Scientist: The target is gluconokinase: MASHTSKGLSTSHAAPRQKSIRHVVIMGASGVGKTTVATLLAERLNVPFAEGDDYHTDYARSKMSRGIALTDEDRWPWLHRIRTWMDEQELEGHGSVIACSALRHCYRDVLRGTSGNVCFIELDLDPAMAENRMTQRTGHYMPVSLLKSQLATLEPLRSDESGCIIAAQWPPERIIDAVVTWLASKDK

The starting minibinder is: MKFKISKRLFDAIKEGRKVVLANEDELIIIKKTSQKDGKIYVTTDDGEEFIFTPKVNDDGSVILFEE

All structures and binding effects discussed here are computed, not measured.

What happens with Lys18→Asn and Ile29→Leu in the binder?

Colleague: The calculation favors this mutant, so it becomes the template for further substitutions. In its loop, Asn18 keeps the lysine's hydrogen bonds to the target backbone at Ser159 and Ile165, and trades Glu161 for Gly163. Strand residue Leu29 rests against target Thr181 and Trp182, as isoleucine did. Binder Asp45 also gains a salt bridge to target Lys186. Neither substitution can be credited alone.

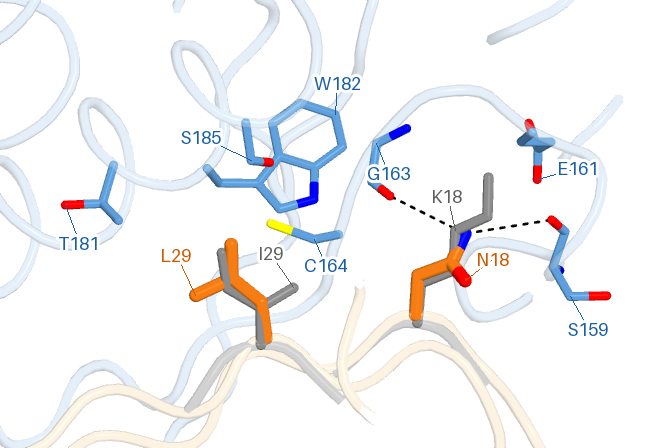
Lys18→Asn and Ile29→Leu, with old side chains gray, new ones orange, and target residues including Ser159, Gly163 and Trp182 blue. Each close-up shows one of several predicted models, with close polar atoms joined by dashes; only those that persist from model to model count as bonds in the text.

Scientist: What about Leu9→His with Asp25→Phe?

Colleague: That scores far below the template. Leu9, in the binder's helix, lies against target Ile165 and Ala167, whereas histidine keeps only Ala167. A polar ring may suit this hydrophobic patch poorly. Loop position 25 just grazes target Arg174 with either residue.

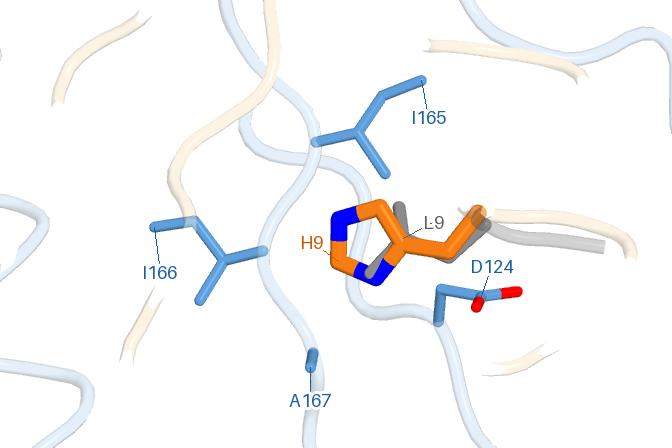
Leu9→His beside target Asp124, Ile165 and Ala167.

Scientist: And Val19→Ala with Leu27→Phe?

Colleague: The mutant is less likely to bind, by the model. Strand residue Leu27 meets Arg174, Ala178 and Thr181 on a target helix, and phenylalanine exchanges Thr181 for Asp177. Loop position 19 has little contact either way, but its neighbors Arg17 and Asn18 lose hydrogen bonds to target Pro156 and Ser159. Either the bulky ring or a loosened loop could be responsible.

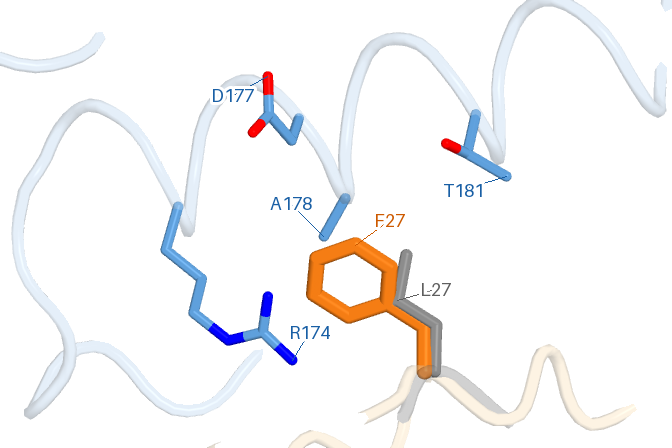
Leu27→Phe with target Arg174, Asp177, Ala178 and Thr181.

Scientist: How do Asn18→Asp and Asp45→Tyr fare?

Colleague: They are strongly disfavored by the calculation. Asp18 loses the hydrogen bonds to target Ser159 and Gly163, perhaps because its side chain cannot donate them as asparagine and lysine can. It forms a salt bridge with target Lys186, while loop residue 45 gives up its own for a hydrogen bond and packing. Binder Arg17 also loses contacts.

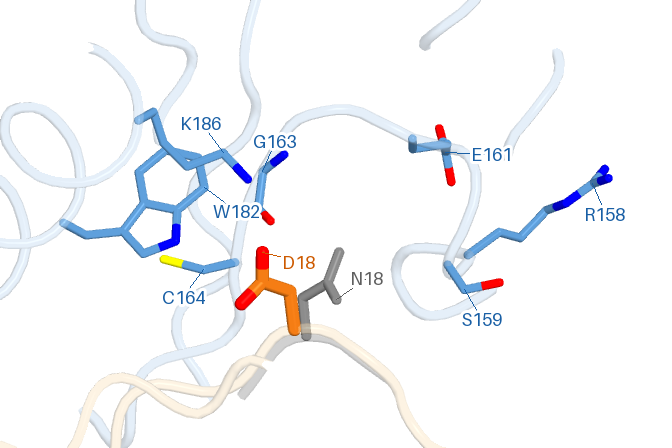
Asn18→Asp among target Ser159, Gly163, Trp182 and Lys186.

Scientist: What comes of Arg17→Gln with Glu26→Asp?

Colleague: The pair is computed to be unfavorable. Arg17 reaches from a binder loop to hydrogen-bond with the backbone of target Pro156 and Leu157. The shorter glutamine retains only the contact with target Ile165, and binder Asn18 loses its bond to Ser159. Loop position 26 bonds to target Arg174 through its backbone, which aspartate preserves.

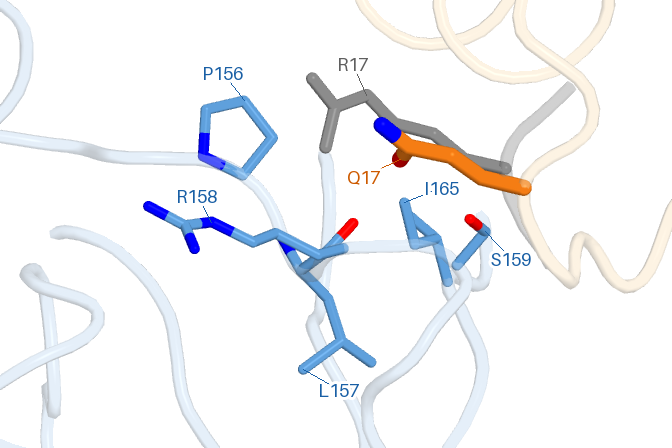
Arg17→Gln near target Pro156, Leu157 and Ile165.

Scientist: And Ala22→Pro with Lys31→Gln?

Colleague: By the model, that mutant is much less likely to bind. Proline, in a binder strand, touches target Ile166, Trp170 and Arg174 but lacks alanine's backbone hydrogen bond to Trp170. Binder Asn23 also loses Trp170, and Glu26 its bond to Arg174, suggesting that the rigid ring disturbs the following loop. Position 31 makes no lasting target contact.

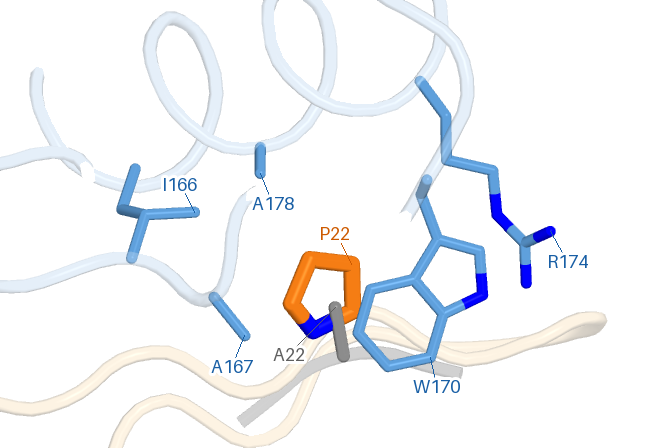
Ala22→Pro with target Ile166, Trp170 and Arg174.

Scientist: What about Ala22→Val with Leu27→Ile?

Colleague: This scores above the template and replaces it. Val22 keeps the backbone bond to target Trp170 and adds packing against Trp170 and Arg174. Ile27 retains leucine's partners and adds target Asp177. Both are beta-branched, a shape that suits strands and may fill this surface better, though their contributions cannot be separated.

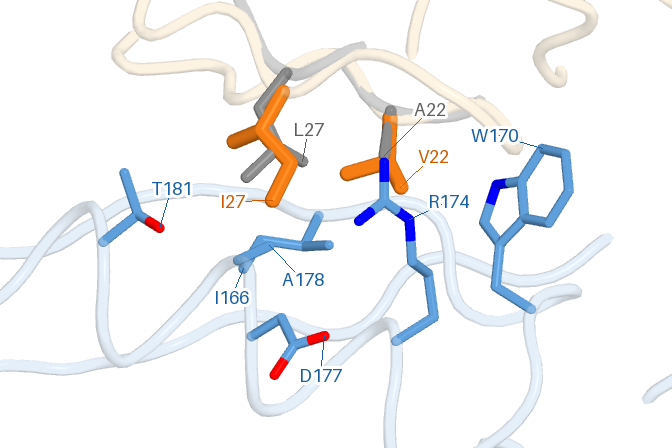
Ala22→Val and Leu27→Ile with target Trp170, Arg174, Asp177 and Thr181.

Scientist: How about Lys14→Val and Glu24→Pro?

Colleague: They score about level with the template, which stays. Helix position 14 has no steady target contact in either form. In the loop, Pro24 lies against target Trp170 and bonds to Arg174 through its backbone, just as glutamate did, so the charge seems dispensable.

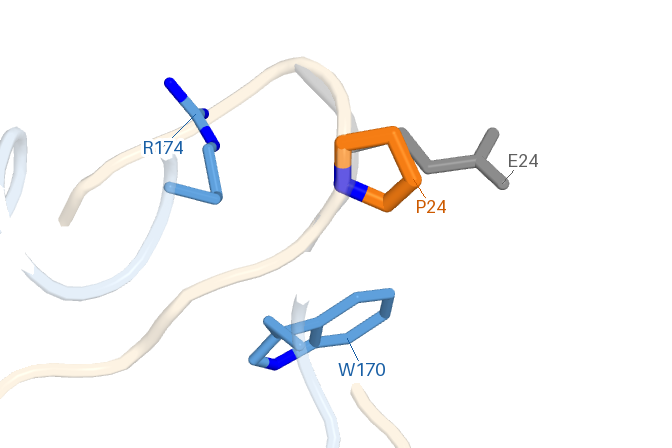
Glu24→Pro beside target Trp170 and Arg174.

Scientist: And Arg8→Leu with Val22→Glu?

Colleague: The calculation heavily disfavors them. Glu22 keeps valine's contacts and adds a salt bridge to target Arg174, but binder Glu26 and Ile27 both lose their hold on that arginine. The new pairing may come at its neighbors' expense. Helix residue Arg8 only skims the target, and leucine reaches less of it.

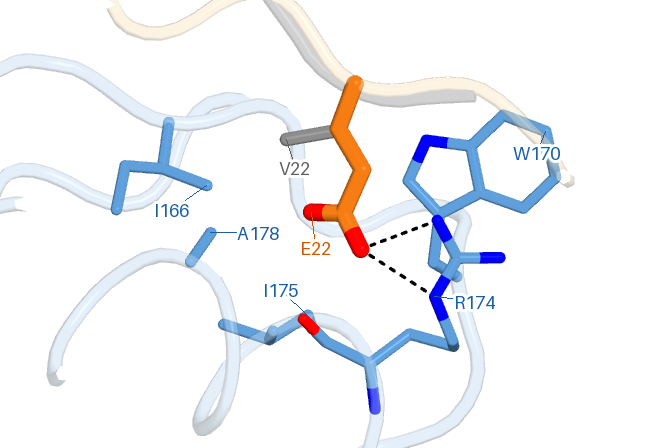
Val22→Glu with target Ile166, Trp170 and Arg174.

Scientist: What do Ala12→Asn and Glu24→Pro do?

Colleague: They are computed to be roughly neutral, and are not kept. Pro24 again preserves its contacts. Helix residue Asn12 sits more fully against target Ile165 than alanine did, and binder Leu9 gains target Asp124. However, binder Arg17 loses its bonds to target Pro156 and Leu157, and binder Val20 loses target Trp182. Gains and losses may cancel.

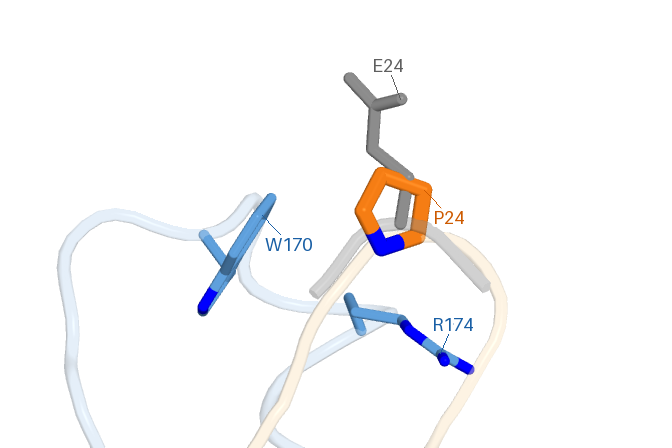
Glu24→Pro with target Trp170 and Arg174.

Scientist: What about Leu9→Tyr with Asp25→Tyr?

Colleague: The mutant scores far below the template. Tyr9 keeps leucine's partners, adds target Asp124 and Ile166, and hydrogen-bonds to the target backbone, while position 25 still only grazes Arg174. These contacts do not explain the drop. Both Leu9 mutants also put an aromatic residue at 25, so either position could be responsible.

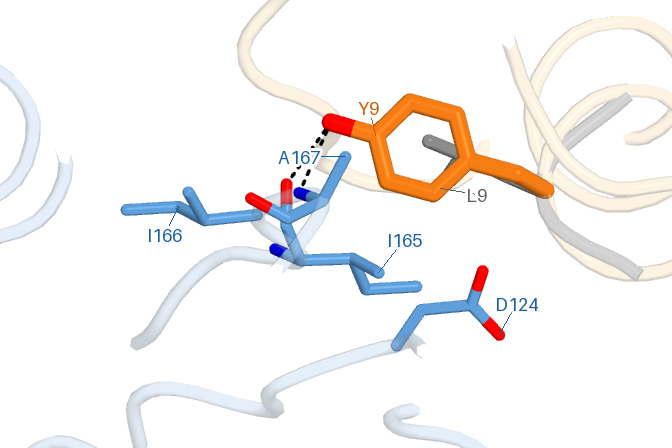
Leu9→Tyr among target Asp124, Ile165, Ile166 and Ala167.

Scientist: And Glu24→Pro with Glu26→Asp?

Colleague: The calculation has no real preference, so the template stands. Both positions keep their backbone bonds to target Arg174, and Pro24 still meets Trp170. This tolerance of Asp26 suggests that Arg17→Gln caused the decline when those two were paired.

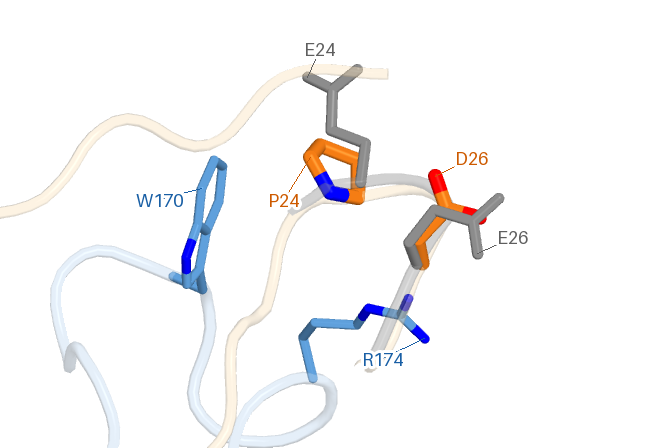
Glu24→Pro and Glu26→Asp beside target Trp170 and Arg174.

Scientist: How does Glu24→Pro fare with Ser61→Thr?

Colleague: That mutant is about as likely to bind as the template, by the model, and is not adopted. Position 24 behaves as before, and strand position 61 has no sustained target contact with either side chain.

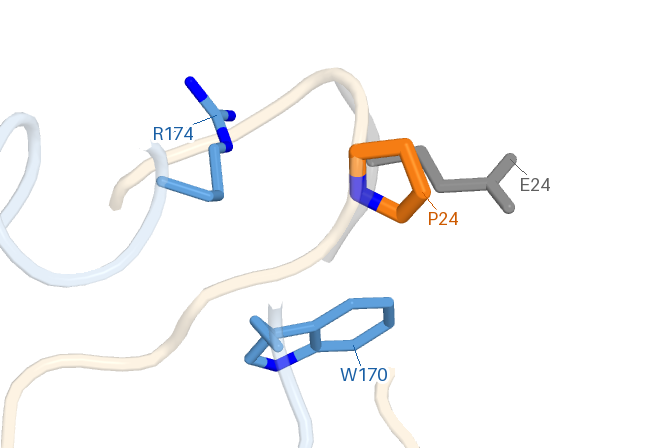
Glu24→Pro near target Trp170 and Arg174.

Scientist: What about Arg8→Pro with Ala12→Ser?

Colleague: They score close to the template, which is retained. Both positions touch the target only lightly before and after. Binder Leu9 gains target Asp124, while Val20 loses target Trp182. Since Arg8 appears replaceable, Val22→Glu is the likelier cause of the drop seen alongside Arg8→Leu.

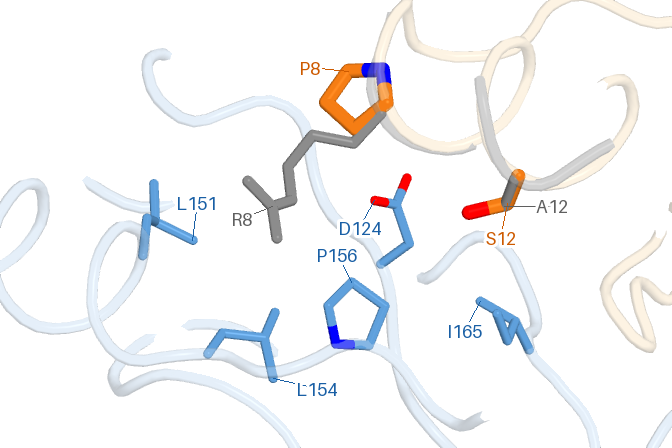
Arg8→Pro and Ala12→Ser with target Asp124, Leu154 and Ile165.

Scientist: And Val22→Ile with Leu29→Val?

Colleague: The computed effect is about neutral, leaving the template unchanged. Ile22 adds packing with target Ile166 and Ala178 but loses the backbone bond to Trp170, so that bond alone probably does not explain the proline result at this position. Val29 keeps leucine's contacts with target Thr181 and Trp182.

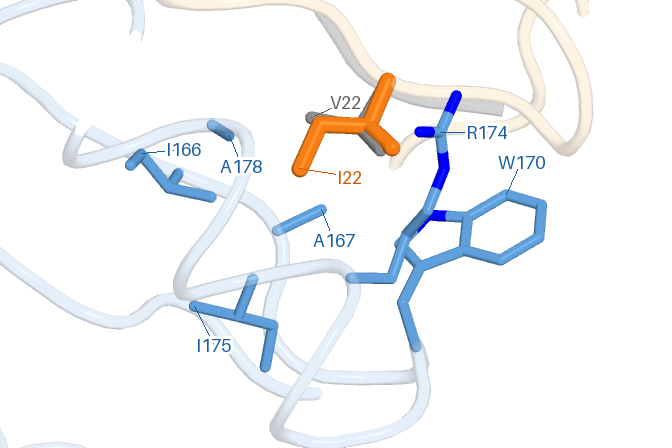
Val22→Ile among target Ile166, Trp170, Arg174 and Ala178.

Scientist: Which design is best overall?

Colleague: The one carrying Lys18→Asn, Ala22→Val, Leu27→Ile and Ile29→Leu, which is far more likely to bind than the starting design, by the model.

Its sequence is: MKFKISKRLFDAIKEGRNVVLVNEDEIILIKKTSQKDGKIYVTTDDGEEFIFTPKVNDDGSVILFEE

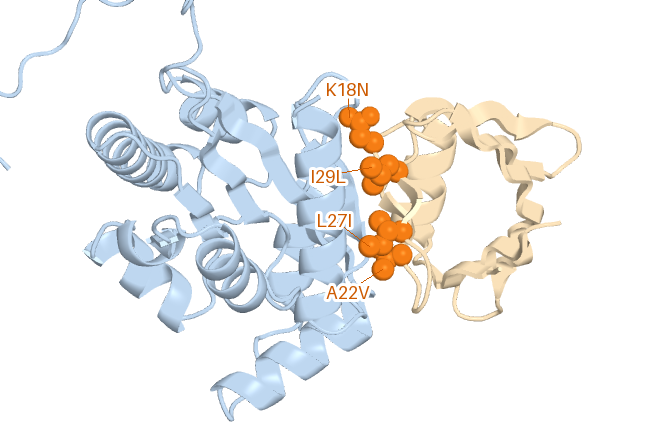
The final complex, with the target pale blue, the binder pale orange and the substituted side chains as orange spheres.

Scientist: What does this target want from a binder?

Colleague: The predictions favor backbone pairing of binder residues 18 and 20 with the target strand at Ile165, flanked by aliphatic side chains. Leu9 covers target Ile165 and Ala167, Val20 meets Cys164, Ile166 and Trp182, and valine or isoleucine at 22 meets Trp170 and Arg174. Ile27 and Leu29 lie along the target helix. They also favor hydrogen-bond donors, Arg17 and Asn18, facing the target backbone from Pro156 to Gly163, and an acidic Asp45 near target Lys186.

The binder loop from 23 to 26 holds target Arg174 through its backbone and tolerates Pro24 and Asp26, but both mutants that lost the bond from position 26 score far lower. The calculations argue against proline or glutamate at 22, glutamine at 17, aspartate at 18, and aromatic rings at 9, 25, 27 or 45, with the caution that each of these lessons is inferred from paired substitutions.